The target is a late embryogenesis abundant protein LEA-2 subgroup domain-containing protein from Marinifilum breve.

Target sequence: MLFSSVVFSQQEKCVFFKLVNTSIKNENLNLKMSIENTGDTSLIVYKPSLEAICLSILKVSLIDIESGEIYDVFPCEEVIDLDGIKVNYKDFICLNSHEIFAVNLSFSLNDIVPYLMKNKKYSIRSKFLLSGVDFYPKKEGLVQSDLISNKLPIFY

Starting minibinder sequence: GLEGYTEKVRISDDIVALIRTDPETGKPIVDVFEGDPEDAEPDETINFASNAAAENFIDFLKEINQ

A model of the two together, with the target as the first chain:
Amino acid sequence: MLFSSVVFSQQEKCVFFKLVNTSIKNENLNLKMSIENTGDTSLIVYKPSLEAICLSILKVSLIDIESGEIYDVFPCEEVIDLDGIKVNYKDFICLNSHEIFAVNLSFSLNDIVPYLMKNKKYSIRSKFLLSGVDFYPKKEGLVQSDLISNKLPIFY
Amino acid sequence: GLEGYTEKVRISDDIVALIRTDPETGKPIVDVFEGDPEDAEPDETINFASNAAAENFIDFLKEINQ
């Protein structure tokens, strides 16, 4: 039983999580991200979304390039009522071999500006923390590892 | 209508999945309905690479709706 899990811990990941582009336009921070299945078997993936950020499953961070200070983007005004968290079929995607799912997220600068200075360079990075999620069951082909993106430069 | 579907799977009291075959690729397509499929259009259409992938996803949807 335990011996079969050794292979599982390493290289099943045929998942590539990436930040595609980012911009500041009309007082919004815009961020495109994608998840690609680079493997040969179909995968089930919990969708990245603004809701996932508010559940602290998806993290978006701005890093001051000079100081190293990290600012998390959290566009959620209120603590979410944790009772009755429900998932359904729309919260998941099926990614066949070499398919890509992309999403565009938009954040109001009013939600993040108190921490940022104009005319300054930042890096943006995202983490998709799927390994700790427990409000849906485990399943073969379901992605349940943490995913870390590349960084993109952004100038405010 | 229900013409063209080869299988019907109840996901929950309110959700049913109907399975058809893509005539161009021979691969399965699953249409998900939140209501009576005779009276509505599908709420979601999902393409799969194989019958095994479609079956696995449908089984997962059943598990999350229990």

All structures here are computer models, and every effect on binding is predicted from them rather than measured.

Round 1 makes two replacements in the binder, N47→L in a loop and E63→I in the helix, and scores below the starting design. Position 47 keeps its hydrogen bond to target N96, which uses the backbone. E63 gives up a salt bridge with target K139 for nonpolar contact with P137 and K139. Binder N56 gains a hydrogen bond to K139, while binder F57 loses target C94. The missing charge pair is a plausible cost, but the two replacements can't be separated.

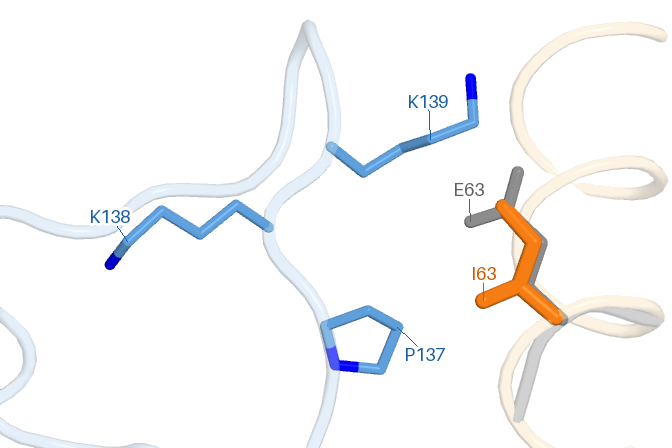
E63→I beside target P137, K138 and K139, with the old side chain in gray, the new one in orange and target residues in blue. These views use one predicted model apiece and draw its polar contacts as dashes; the text counts only contacts that most of the models share.

Round 2 tries V32→W in the binder's third strand, which scores below the starting design. Both side chains rest against target Y89. With the bulkier one, binder I15 reaches target N88 and F57 reaches target F92, but F57 loses C94 and I64 loses N88. In these surroundings, the indole seems to reshuffle the packing without improving it.

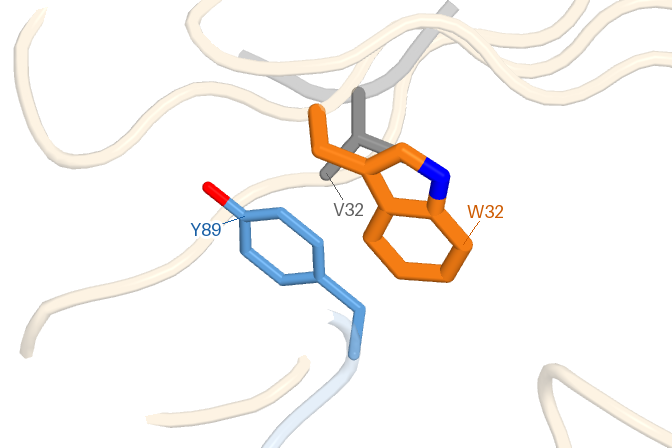
V32→W next to target Y89.

Round 3 pairs E34→D in the third strand with N56→K in the helix, and the result scores below the starting design. E34 lies against target Y89, hydrogen-bonds to it and forms a salt bridge with target K90. Aspartate, one carbon shorter, only grazes Y89, and binder D43 takes over those interactions. K56 also drops the asparagine's hydrogen bond to the backbone of target E140. Either change could be responsible.

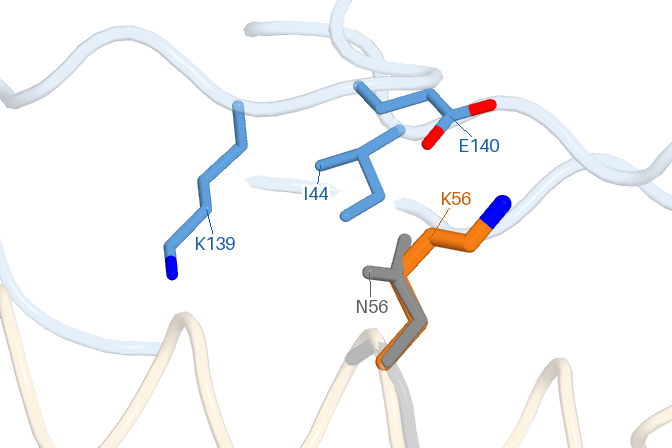
N56→K with target I44, K139 and E140.

In round 4, the helix replacements D59→K and I64→R score far below the starting design. The variant has no reliable docked position, so its contacts can't be read. D59 hardly meets target K139, whereas I64 nestles among target V87, N88, F92 and P137. A long, charged arginine probably suits that largely nonpolar patch poorly, though a new lysine near K139 may contribute too.

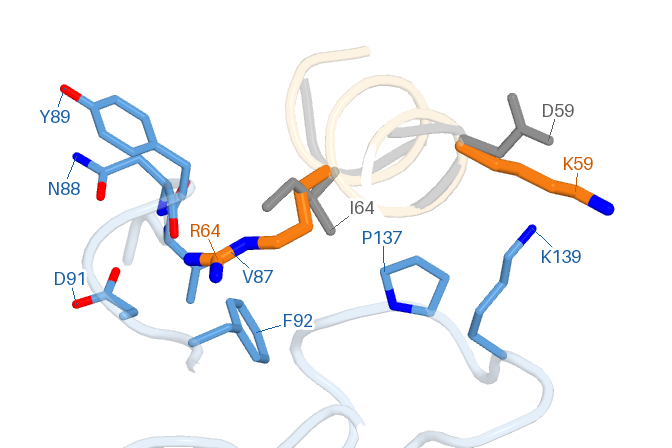
I64→R and D59→K laid onto the earlier design's pose, with target V87, N88, Y89, D91, F92, P137 and K139.

Round 5 tests E34→W alone, and it scores far below the starting design. The modelled complex becomes uncertain. Tryptophan cannot form glutamate's salt bridge with target K90 and needs much more room beside Y89, so lost charge, added bulk or both are likely causes.

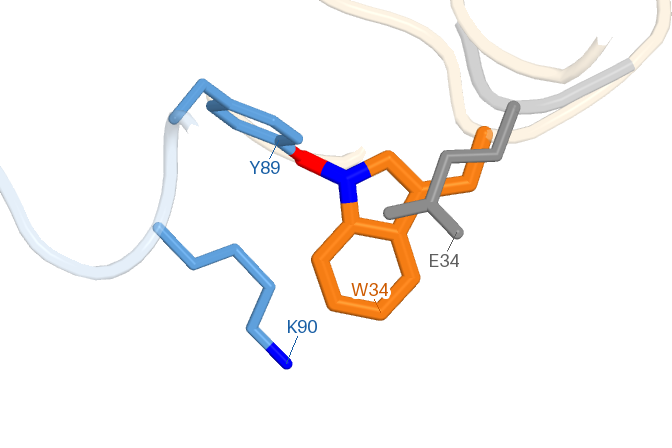
E34→W beside target Y89 and K90.

Round 6 combines D43→A in the fourth strand with L61→I in the helix. This scores above the starting design and becomes the running best, so both are carried forward. Position 43 stays marginal, with aspartate brushing target Y89 and alanine brushing Y89 and K90. Isoleucine at 61 sits against Y89 as leucine does. Such similar contacts don't explain the gain, and neither replacement can claim it alone.

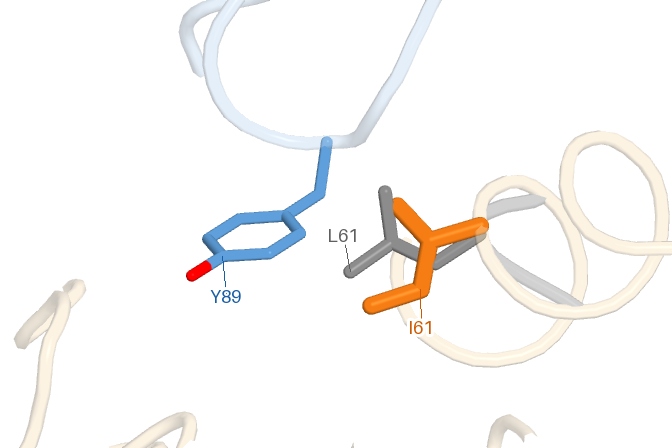
L61→I next to target Y89.

With N47→E, round 7 scores below the running best. The loop's backbone hydrogen bond to target N96 survives, so the contacts offer no explanation. Asparagine may support the loop's shape better, or the added negative charge may be unwelcome here.

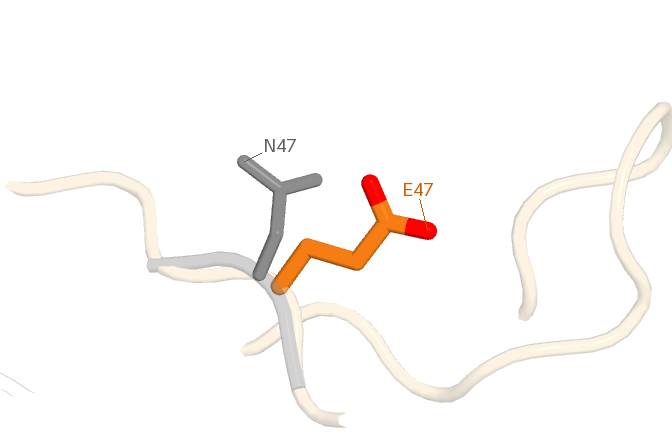
N47→E, with no target residue close enough to be drawn.

Round 8 brings E34→M together with N47→F and scores far below the running best. No dependable binding arrangement emerges. Methionine is about as long as glutamate but has no carboxylate for target Y89 and K90. That fits the earlier results at 34, although a large ring in the loop facing target N96 could share the blame.

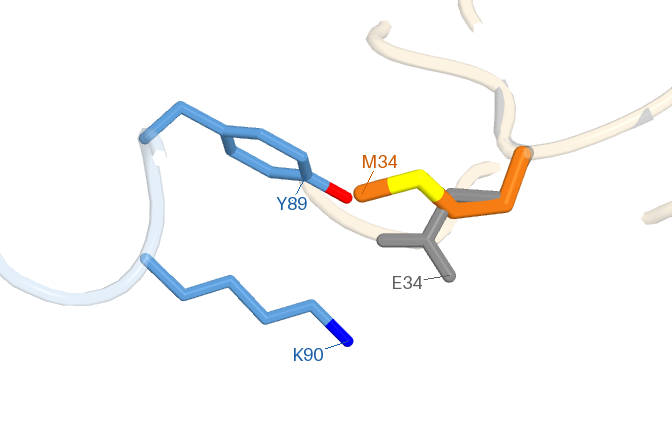
E34→M laid onto the earlier design's pose, with target Y89 and K90.

E34→V and E63→F, the replacements of round 9, score far below the running best. Again the binder can't be placed with confidence. Each swaps a glutamate for a nonpolar side chain, removing the salt-bridge partners of target K90 and K139 at once. How much each loss matters is unresolved.

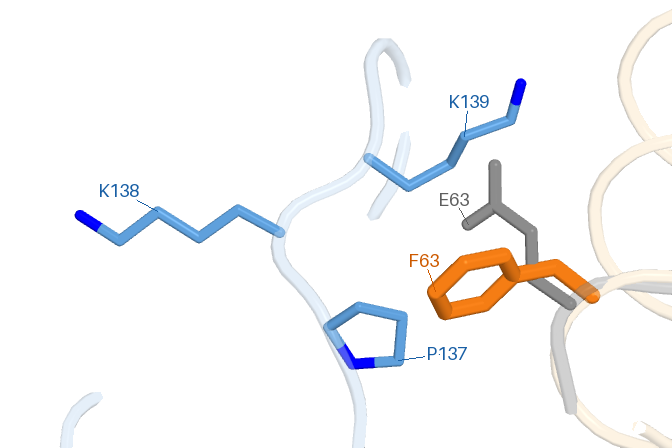
E63→F with target P137, K138 and K139.

Round 10 makes the helix replacement F60→L, which scores far below the running best. Leucine touches the same target residues as phenylalanine: I44, F92, P137, K139 and L142. Elsewhere, binder E63 gains contact with P137 and N56 stops leaning on K139, small shifts that hardly account for such a drop. The likely lesson is that reaching a pocket's walls differs from filling it, and that the larger, flat ring fits this one better.

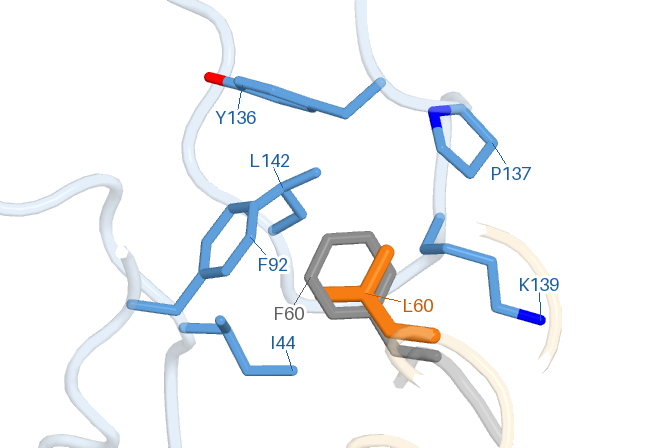
F60→L among target I44, F92, Y136, P137, K139 and L142.

Round 11 puts F48→P into the binder loop and scores above the running best, so the proline is kept. It still contacts target C94, and binder F57 now extends to target F92 and I93. Proline restricts the backbone, which may steady a loop whose neighboring residues, N47 and A49, hydrogen-bond to target N96. Removing the bulky ring may also let F57 settle more closely onto the target strand.

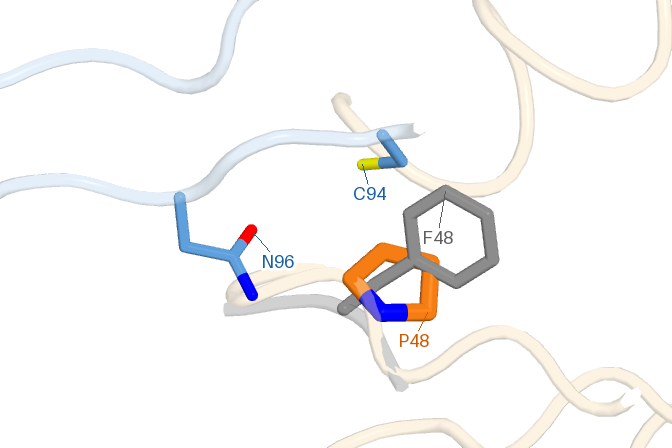
F48→P beside target C94 and N96.

In round 12, A53→N in the helix scores below the running best. Alanine only skims target S42, while asparagine presses against it and adds a hydrogen bond. However, binder P48 loses its contact with target C94. The larger side chain may prop the surfaces apart, and a new hydrogen bond need not repay lost packing.

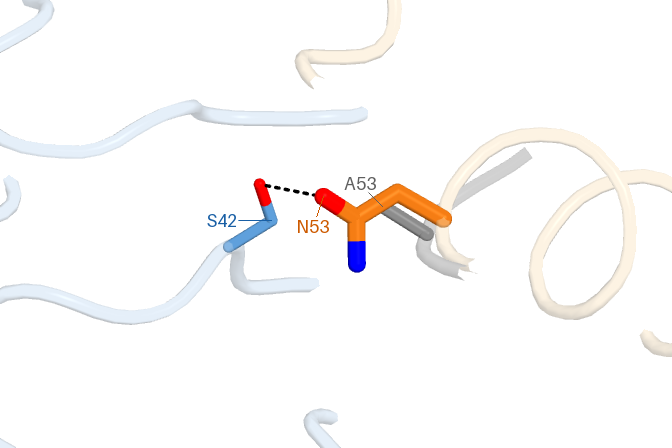
A53→N next to target S42.

Round 13 joins E34→I with the fourth-strand replacement E44→Q, and the pair scores far below the running best. Its placement on the target is too uncertain to interpret. Both glutamates lie against target Y89 and K90, and both charges disappear. Losing E34 could be enough, given round 5, so this says little about glutamine at 44.

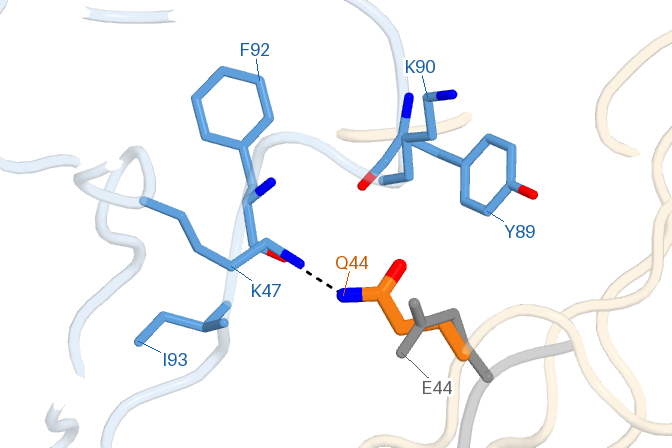
E44→Q with target K47, Y89, K90, F92 and I93.

For round 14 the replacement is I64→L, which scores about level with the running best and is not kept. Leucine holds on to target F92 and P137 and trades V87 for N88 and Y136, while binder E44 slips off target K90. This patch appears to accept either branched hydrophobic shape.

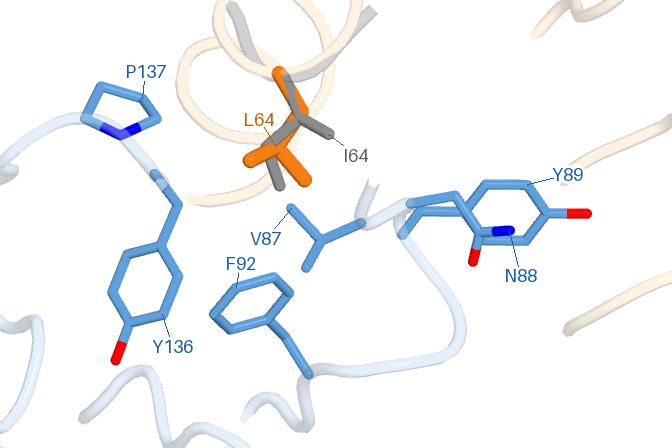
I64→L among target V87, N88, Y89, F92, Y136 and P137.

Round 15 reverses a charge with E44→R and scores roughly the same as the running best, so glutamate stays. Arginine still lies along target Y89, loses contact with K90 and hydrogen-bonds to the backbone of Y89 and F92. Those bonds may offset whatever is lost. Position 44 apparently has no strict need for a negative charge.

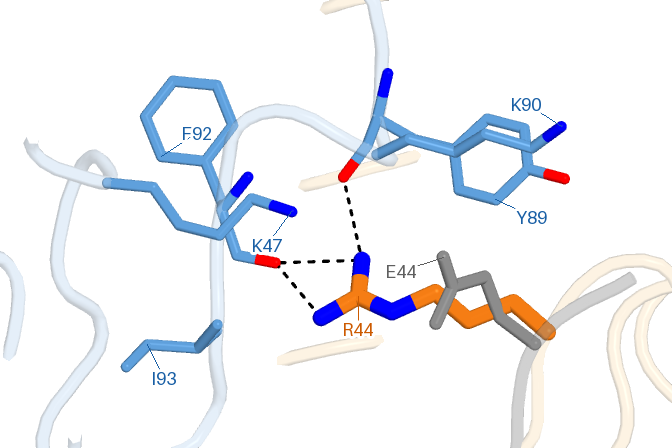
E44→R with target K47, Y89, K90, F92 and I93.

I15→L, in the binder's second strand, leaves round 16 scoring about even with the running best, which is unchanged. Either side chain supplies nonpolar surface to target Y89. The contact between binder E44 and target K90 goes missing again, suggesting that it carries little weight.

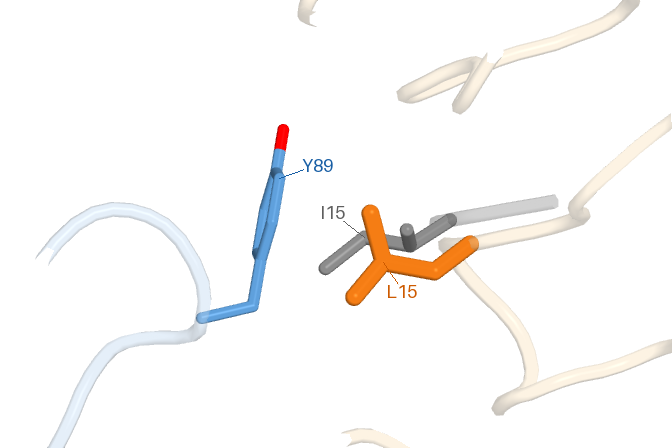
I15→L next to target Y89.

Round 17 tries F57→L in the helix and scores below the running best. Phenylalanine spans target I44, F92, I93 and C94, but leucine reaches only I44. Binder E44 also loses K90, though that has happened before without a clear penalty. The shrunken hydrophobic contact is the likelier cause.

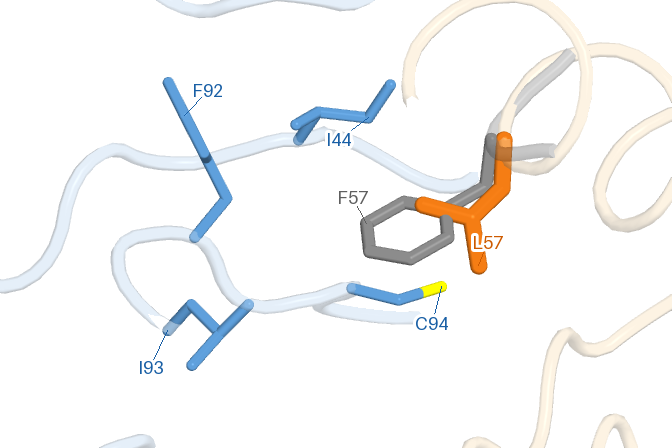
F57→L with target I44, F92, I93 and C94.

Round 18 applies V32→W to a design that now carries A43, P48 and I61. It scores above the running best and is kept. Tryptophan contacts target Y89, as valine does, and the new interactions appear along the helix: binder F60 and I64 both reach target Y136, and binder N65 hydrogen-bonds to target N88. The same replacement scores below its parent in round 2, so its value depends on the rest of the binder. Perhaps isoleucine at 61, which also meets Y89, accommodates the indole better, but no variant isolates that idea.

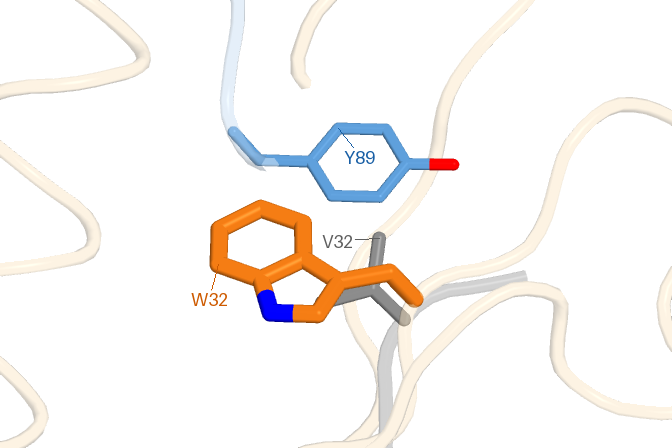
V32→W next to target Y89.

The best design overall is the one from round 18, carrying V32→W, D43→A, F48→P and L61→I. It scores far above the starting design, and its interface is predicted with confidence.

Final sequence: GLEGYTEKVRISDDIVALIRTDPETGKPIVDWFEGDPEDAEPAETINPASNAAAENFIDFIKEINQ

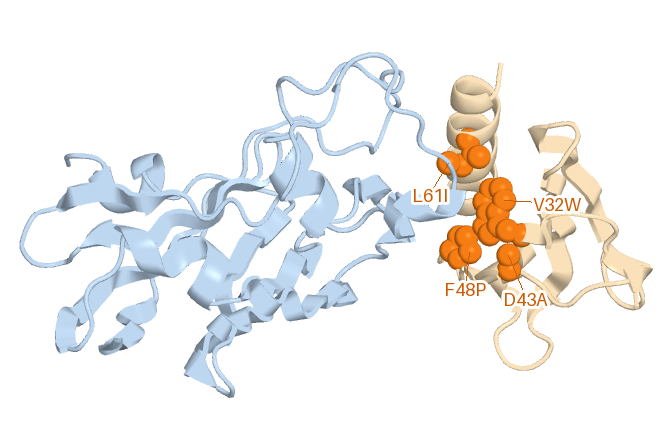
The whole final complex, with the target in pale blue, the binder in pale orange and side chains that differ from the start as orange spheres.

For this target, the predictions favor a binder that surrounds Y89 with nonpolar side chains and places a glutamate beside it. Binder E34 engages both Y89 and K90, and every variant lacking it scores lower, though most carry a second replacement. Around it, position 15 takes isoleucine or leucine, 44 takes glutamate or arginine, and 61 holds isoleucine, introduced together with A43. Tryptophan at 32 helps only in the design that already has A43, P48 and I61.

On the helix, the predictions favor aromatic rings at 57 and 60. F57 covers target I44 and the stretch from F92 to C94, while F60 fills the pocket lined by I44, F92, Y136, P137, K139 and L142. Position 64 suits isoleucine or leucine. At the rim, the best design keeps E63 paired with target K139 and N56 bonded to the backbone of E140, though neither is tested alone. In the loop, asparagine at 47 and proline at 48 are preferred, with the backbone at 47 and 49 bonding to target N96.

The changes the models argue against are removing the carboxylate at 34, shrinking either phenylalanine to leucine, putting glutamate at 47 and enlarging A53 to asparagine at the expense of packing on target C94. Positive charges at 59 and 64 together are also best avoided.